Minibinder design against a DUF3823 domain-containing protein

The target is a DUF3823 domain-containing protein from Bacteroidota, and the sequence used may be a single domain of it.

Target sequence: MTKIGIIFVLLLLSLSCRKLEEYPIEPAISYNGFELLINEETGISEKGILYISYTDGDGDLGLDQGDTSSPYQPDGQYYYNFFITYYECEHGVFTEVPLLSWNNITQQYDTLTFNARIPVLLPKEKQQGIKGIIQNEMFIYNPLAKSDTIQFKVKIVDRALHFSNEITTPPIVLVKPR

Starting binder, 71 residues: MVIEFDLPDQHENVEKFIKAQLDQLKAKKKKDKDDKDIEDKIKIILKILKRFLKEGFFMRIRVYTKSSDDE

Here is the predicted structure of the unmutated complex.
């Protein structure tokens, strides 16, 4: 009797532990909405918030400020762990719009980025699954845009260099100023 | 649990982008001095730049996190 009850409780505990294995160790993301932020001074959608749902089976998403040695060094491909690219619709086709700034010293264009370093979300002694929502605030006003319809592609990477799936947002139609 | 953080690199990038857009608008104005649309866009981007330089322009990320062991 007592041994059978203990076995049943252990089985229930193992089912609870299986929730830690419910998510793959690779991070996974999905689109969860976009919110336009209209500035009252200009009447323009100057910023927007991208909502992204995520899971990570071993909770190793995030970088500290001190994570600047290989493979996370500056100028390396893994300095950022949150990757986002910007697109504008032109005649029904979405084309990536690079963020360029002229550099008078080098006489070249610098490519600016929306990429970011999401910080450590879980203390490293807690190697367990996590899930949640990332709300990414972005400046989205481009006065030279040919259309009011934009789109983003997003992927993230964990500390073990496992990339998530890449998401493509639905078309996002900006509200013009009045 | 919610973690909120600023993106100082993004603040710098947005400022550079705003200035680059202003430069392109000014170049277009030189070619077409009577284009009211260009004039209006220059006025708007100047307002944005002035606000950014005076008050700061903070790009934030909020991350809501739930661990399987928490609650």
């Amino acid at each position: 009797m007592t041994k059978i009850g203990i076995i049943f409780v252990l089985l229930l505990l193992s089912l609870s532990c299986r929730k830690l294995e419910e998510y793959p160790i690779e991070p996974a993301i999905s689109y969860n909405g976009f919110e336009l932020l209209i500035n009252e001074e200009t009447g323009i959608s100057e910023k927007g918030i991208l909502y992204i749902s995520y899971t990570d089976g071993d909770g190793d998403l995030g970088l500290d400020q001190g994570d600047t040695s290989s493979p996370y060094q500056p100028d390396g491909q893994y300095y950022y762990n949150f990757f986002i690219t910007y697109y504008e619709c032109e005649h029904g086709v979405f084309t990536e719009v690079p963020l360029l700034s002229w550099n008078n010293i080098t006489q070249q264009y610098d490519t600016l980025t929306f990429n970011a370093r999401i910080p450590v979300l879980l203390p490293k002694e807690k190697q367990q699954g996590i899930k949640g929502i990332i709300q990414n605030e972005m400046f989205i006003y481009n006065p030279l845009a040919k259309s009011d319809t934009i789109q983003f592609k997003v992927k993230i990477v964990d500390r073990a260099l496992h990339f998530s799936n890449e998401i493509t947002t639905p078309p996002i139609v900006l509200v013009k100023p009045r | 649990m919610v973690i909120e953080f600023d993106l100082p690199d993004q603040h710098e990038n947005v400022e550079k982008f705003i200035k680059a857009q202003l430069d392109q608008l000014k170049a277009k104005k030189k070619k077409d001095k009577d284009d009211k649309d260009i004039e209006d866009k220059i006025k708007i981007i100047l307002k944005i730049l002035k606000r950014f330089l005076k008050e700061g322009f903070f790009m934030r990320i909020r991350v809501y996190t739930k661990s399987s062991d928490d609650e």

The site combines an exposed strand with neighbouring loops. In the starting complex, the binder's second strand paired with the target's backbone between K131 and E137, turning side chains toward target Y54, L121 and I134. The binder's two helices covered a largely nonpolar surface around target L112, F114, F139, Y141, P143 and L144.

Nothing was measured experimentally; all structures and binding effects are computational predictions. Each variant was built on and compared with the parent sequence, meaning the best design up to that point. All changes were in the binder.

1. R62→I + S68→F. R62, in the second strand, and S68, in the following loop, made backbone hydrogen bonds with target Q135 and G129, respectively. With these changes introduced, predicted affinity held steady, and the parent sequence was kept. Both bonds survived, as main-chain pairing often does. F68 also lay against target E21, Y23, I130 and K131, but the extra contact brought the pair no net benefit.

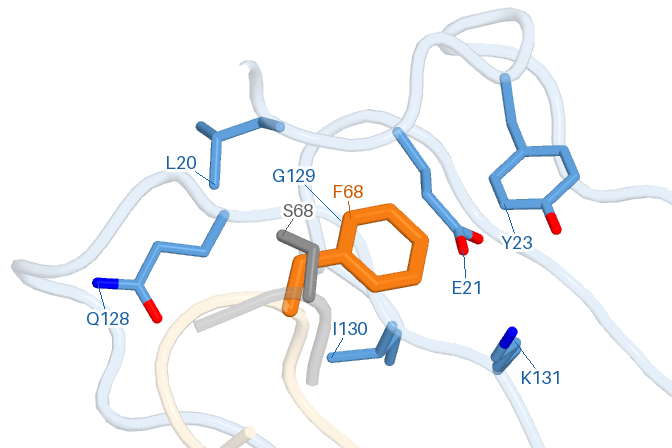
S68→F near target E21, Y23 and G129 to K131, with the old side chain gray, the new one orange and target residues blue. Each close-up shows one of several predicted models, with close polar atoms joined by dashes; a bond that most other predictions lack is treated as absent in the text.

2. A20→T + I61→M. A20, in the first helix, rested on target S101, and I61, in the second strand, on target N136. This pair improved predicted binding and became the parent sequence. T20 added a hydrogen bond to the backbone of target W102, while M61 reached target F82, I118 and I134. A hydroxyl suits an exposed backbone, and flexible methionine can extend into a nonpolar recess, so either change could have supplied the gain.

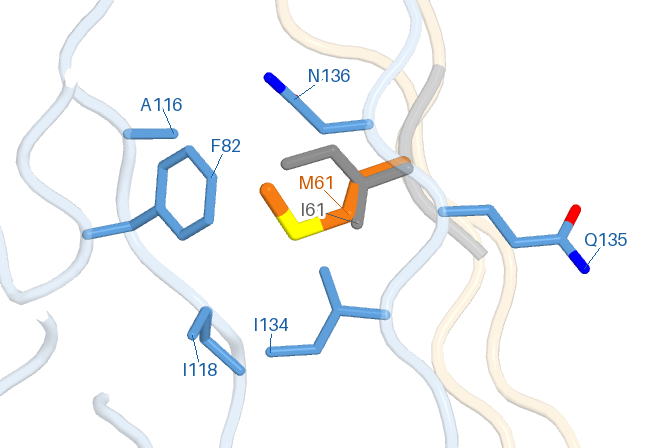
I61→M among target F82, I118, I134 and N136.

3. K41→T + Y64→M. K41, in the second helix, touched target P143 and hydrogen-bonded to its backbone. Y64, in the second strand, lay over target I133 and Q135, with its own backbone bonded to target Y54 and I133. The variant behaved in the model as the parent's equal and was not adopted. T41 lost the hydrogen bond but still touched the proline, and M64 kept both backbone bonds while leaving Q135. Neither original side chain seemed essential.

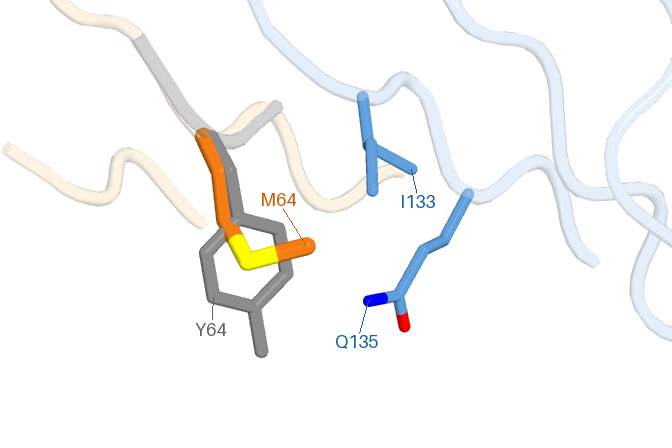
Y64→M beside target I133 and Q135.

4. K41→V + Y64→Q. These changes again replaced the lysine on target P143 and the tyrosine over target I133 and Q135. With them installed, the binder proved equivalent in the prediction, and the parent sequence stood. V41 only grazed the target, and Q64 retained just its backbone bonds. Position 64 apparently contributed mainly through its main chain.

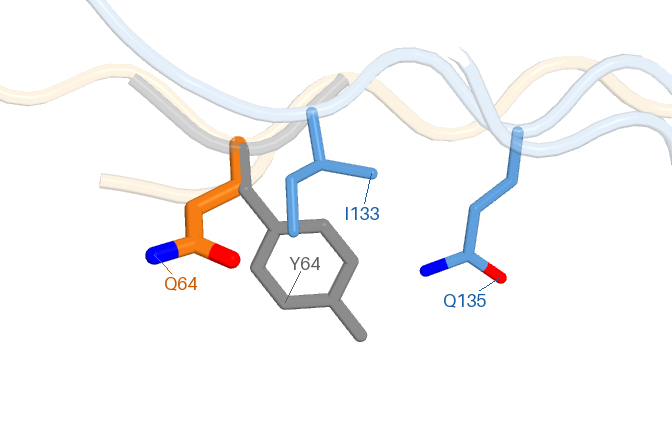
Y64→Q beside target I133 and Q135.

5. Q10→H + K28→L. In the first helix, Q10 touched target F114 and hydrogen-bonded to the target backbone at T113, F114 and N115, while K28 rested on target L144. Predicted affinity stayed level, and neither change was kept. H10 preserved the bonds to F114 and N115, suggesting that another compact polar group could serve this loop. L28 made little contact with L144 despite being hydrophobic.

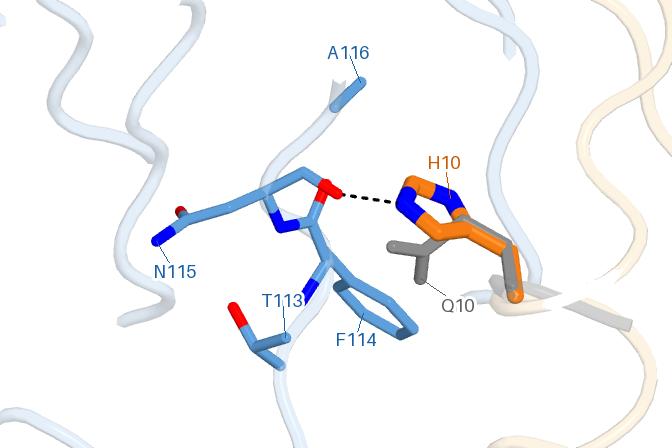
Q10→H beside target T113, F114 and N115.

6. F17→Y + D69→E. F17, in the first helix, sat against target F139 and N142, and D69, in the tail, hydrogen-bonded to target Q128. The pair left predicted binding much as it was and was set aside. Y17 contacted target L99 and F139, while E69 touched Q128 without the bond. Keeping an aromatic ring probably preserved the fit at position 17.

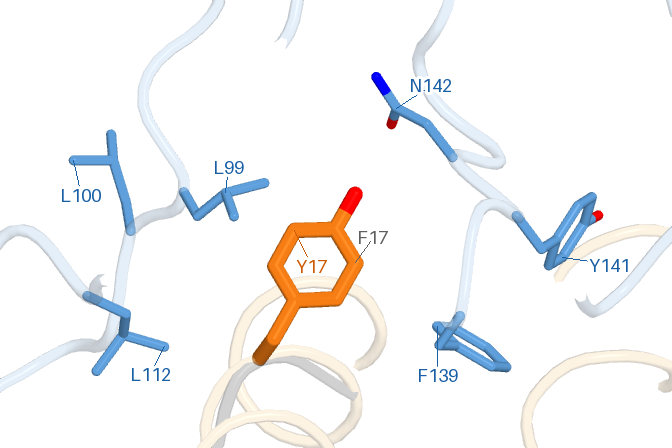
F17→Y among target L99, F139 and N142.

7. I45→R + E71→R. I45, in the second helix, lay against target Y141 and P143; the terminal E71 had no lasting target contact. The variant was a compromised binder in the model and was discarded. R45 left Y141 and hydrogen-bonded to the backbone of P143, which binder K41 no longer touched. A long, charged side chain may have suited this nonpolar patch poorly, although R71, still without a steady partner, could not be ruled out.

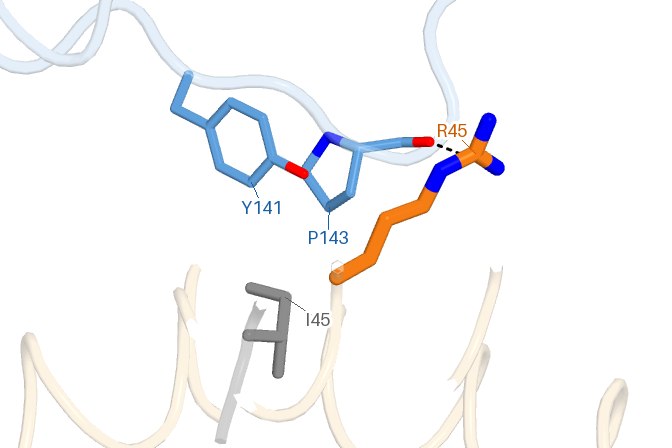
I45→R beside target Y141 and P143.

8. S68→D + D69→S. In the tail, S68 paired with the backbone of target G129, and D69 hydrogen-bonded to target Q128. With the two swapped, the predicted result was an equivalent binder, so the parent sequence remained. D68 lost the pairing and only brushed the target, while S69 still bonded to Q128. This end of the interface seemed to carry little load.

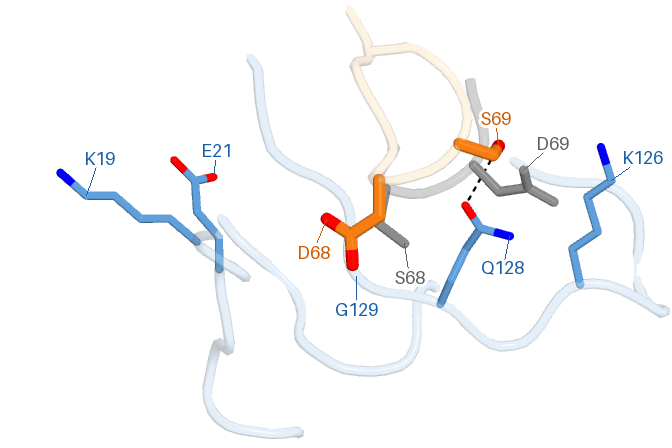
S68→D + D69→S near target Q128 and G129.

9. F58→I + T65→I. F58, in the loop before the second strand, only grazed target K47 and E137. T65, in that strand, hydrogen-bonded to target Y54 and touched target I130. With these changes introduced, predicted affinity rose, and the variant became the parent sequence. I65 gave up the hydrogen bond but contacted both L121 and I130 of the target, a plausible gain because isoleucine favors strands and matches those nonpolar neighbours. I58 remained peripheral, yet may have acted indirectly: binder F52 met target F139 as binder F57 left it.

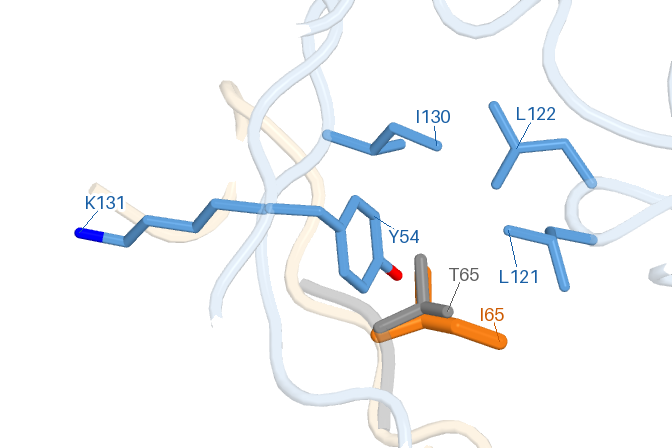
T65→I among target Y54, L121 and I130.

10. I3→L + Y64→K. I3, in the first strand, touched target L121, and Y64 covered target I133 and Q135. The pair made little difference to predicted binding and was not retained. L3 kept the nonpolar contact, and K64 kept the backbone bonds without the tyrosine's packing. Position 64 had now accepted nonpolar, polar and charged replacements.

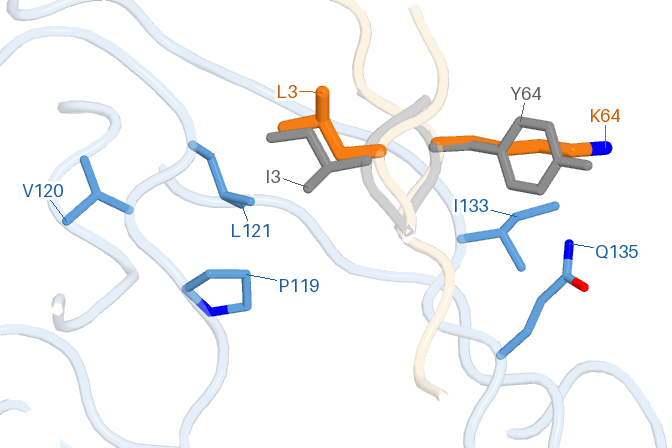
Y64→K + I3→L near target L121, I133 and Q135.

11. D23→M + E55→G. Neither D23, in the first helix, nor E55, in the second, had a persistent target contact. The variant behaved as a weaker binder in the prediction and was dropped. M23 reached target W102 and G55 stayed clear of the target, but binder Q10 and R51 lost hydrogen bonds to target T113 and N39, respectively. Glycine may have loosened the second helix; the new residues' own contacts did not explain the decline.

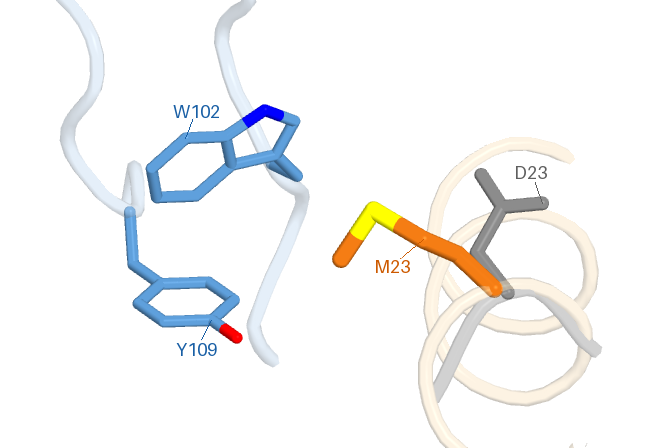
D23→M near target W102 and Y109.

12. D9→I + K41→Y. In the parent sequence, D9 of the first helix hydrogen-bonded to target Y80, and K41 to the backbone of target P143. With these changes installed, the binder was predicted to be inferior, and they were not kept. I9 touched Y80 but could not bond to its hydroxyl, and Y41 only skimmed the target. Since threonine and valine had been tolerated at 41, the lost D9 bond or the tyrosine's bulk was a likelier cause than the missing lysine.

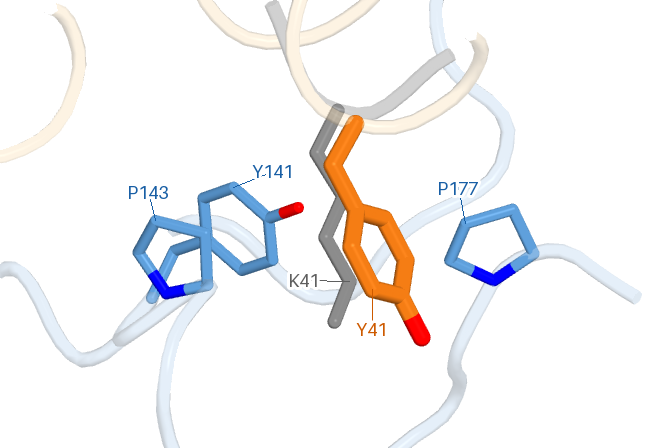
K41→Y near target Y141, P143 and P177.

13. M59→Y + S67→L. M59, just before the second strand, lay among target K47, E137, M138 and F139. S67, at the strand's far end, hydrogen-bonded to target Q128. Predicted affinity fell, leaving the parent sequence in place. Y59 kept the same neighbours, and L67 traded its bond for packing on target L122 and Q128. Binder D9 and Q10 also lost their hydrogen bonds, so the rigid ring may have shifted the first helix, though the leucine could share responsibility.

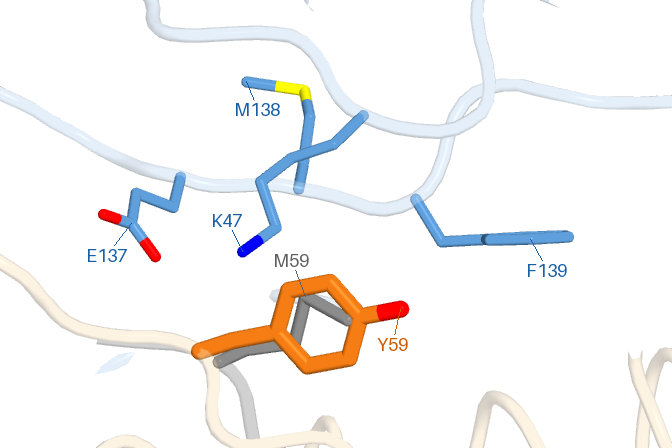
M59→Y among target K47, E137, M138 and F139.

14. L25→V + R51→K. L25, in the first helix, touched target P143 and L144. R51, in the second, formed salt bridges with target E41 and E46 and a hydrogen bond with target N39. The pair worsened predicted binding and was rejected. V25 reached only L144, and K51 held only E46. Both substitutions were conservative, but valine is shorter than leucine and lysine lacks arginine's broad bonding group, so either could have mattered.

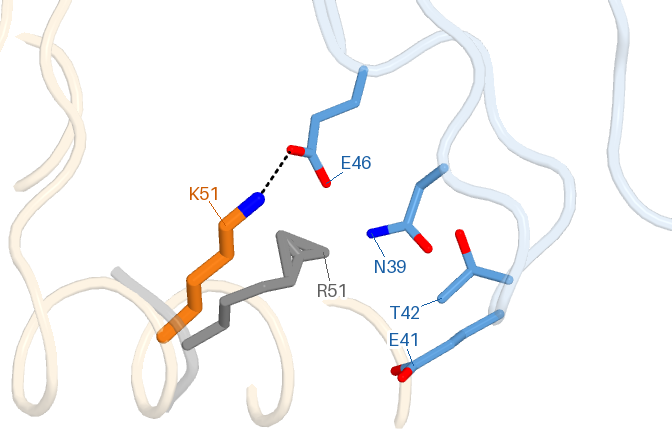
R51→K facing target N39, E41 and E46.

15. K47→M + M59→G. The binder's K47, in the second helix, touched target E41, and M59 filled the space beside target E137 to F139. The variant was modelled as a poorer binder and was not carried forward. M47 contacted target E41 and T42 but offered no positive charge, while G59 had only faint contact with E137. Binder D9 and Q10 again lost their hydrogen bonds. With both glycine and tyrosine appearing in weaker variants, position 59 may need a medium-sized, flexible side chain.

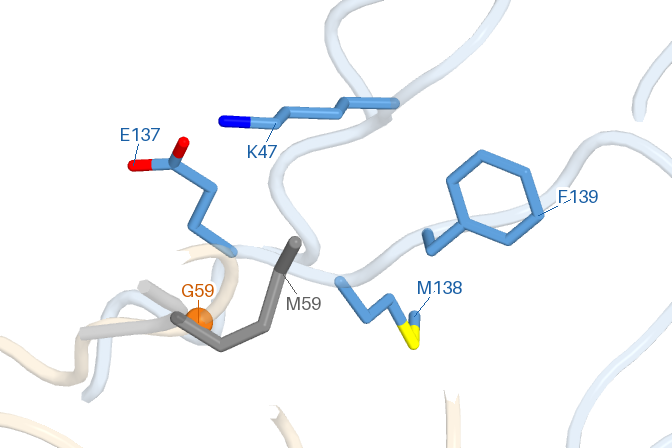
M59→G beside target K47, E137, M138 and F139.

16. F5→M + K28→E. F5, in the first strand, rested on target P119, and K28 on target L144. With these changes installed, the binder came out equivalent in the prediction, and the parent sequence was retained. M5 still touched the proline, whereas E28 had no stable contact. Position 5 apparently did not need a ring, and the contact at 28 looked dispensable.

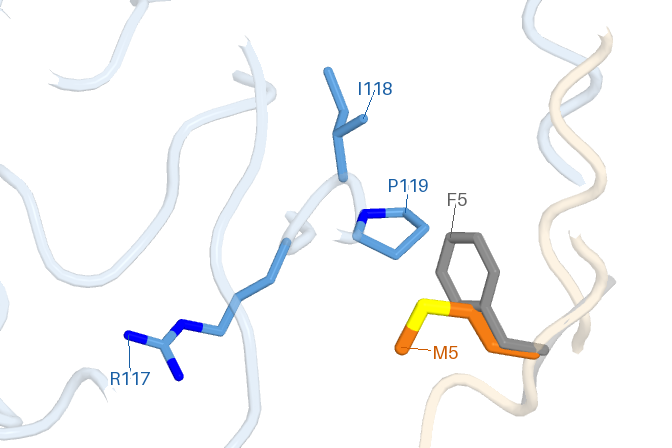
F5→M beside target P119.

17. R62→F + E71→D. R62 paired with the backbone of target Q135 and also lay against that residue, while E71 had no regular partner. Predicted affinity dropped, and the variant was set aside. F62 kept both interactions, and D71 gained a salt bridge with target K131. The contacts did not explain this result, and the earlier tolerance of isoleucine at 62 argued against a strict need for arginine.

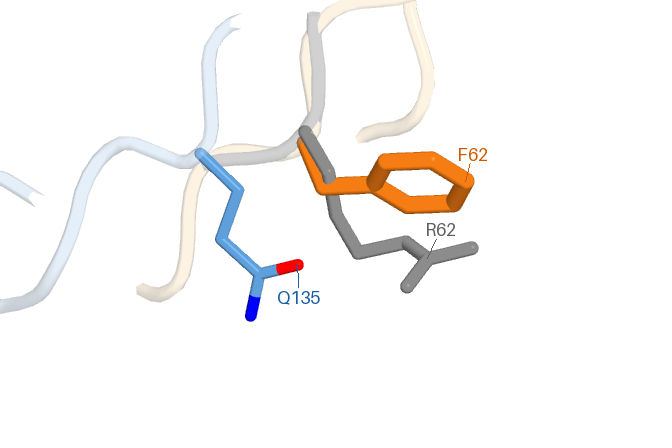
R62→F beside target Q135.

18. Q10→Y + V63→F. Q10 hydrogen-bonded to the backbone of target T113 and N115, and V63, in the second strand, sat against target Y54, L121 and I134. The pair weakened predicted binding, so the parent sequence stood. Y10 bonded instead to the backbone of target F139, F63 additionally reached target I118, and binder D9 lost its bond to target Y80. Either large ring may have crowded a place better suited to a smaller residue.

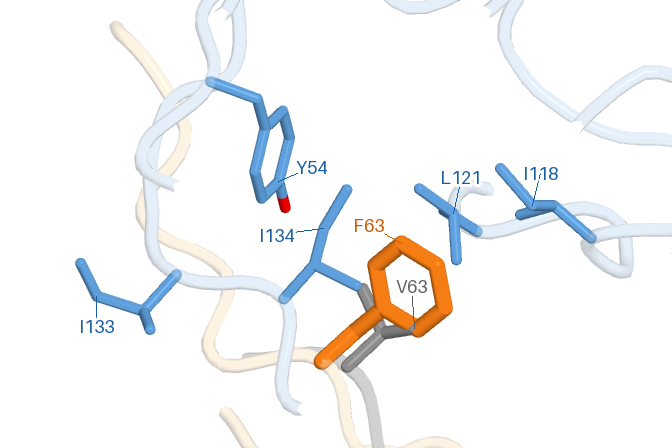
V63→F among target Y54, I118, L121 and I134.

The best design overall was variant 9, carrying A20→T + F58→I + I61→M + T65→I. It was predicted to bind far better than the starting binder, with a confidently modelled interface.

Final sequence: MVIEFDLPDQHENVEKFIKTQLDQLKAKKKKDKDDKDIEDKIKIILKILKRFLKEGFIMRMRVYIKSSDDE

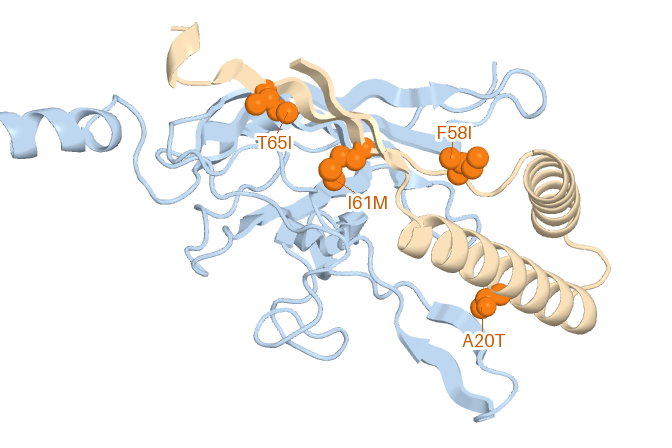
The whole final complex, with the target pale blue, the binder pale orange and the side chains that differ from the start shown as orange spheres.

For this target, the predictions favor a binder strand paired along target K131 to E137, with aliphatic side chains facing the adjacent nonpolar surface: methionine at 61, compact valine at 63 and isoleucine at 65. Methionine at 59 fits just ahead of that strand. On the helices, they favor an aromatic residue at 17 against target F139, nonpolar L25, I45 and I48 around target Y141 to L144, and polar groups with specific partners. These are D9 for target Y80, glutamine or histidine at 10 for the target backbone around F114, T20 for the backbone of target W102, and R51 for target N39, E41 and E46. Binder positions 28, 64, 68 and 69 appeared permissive.

The predictions argue against large rings at binder positions 10, 41, 59, 62 and 63, glycine at 55 or 59, arginine at 45, and shorter side chains at 25 and 51. Changes always came in pairs, so each individual preference is an inference. Extra contacts alone were a poor guide, especially when they came at the expense of the hydrogen bonds made by the binder's first helix.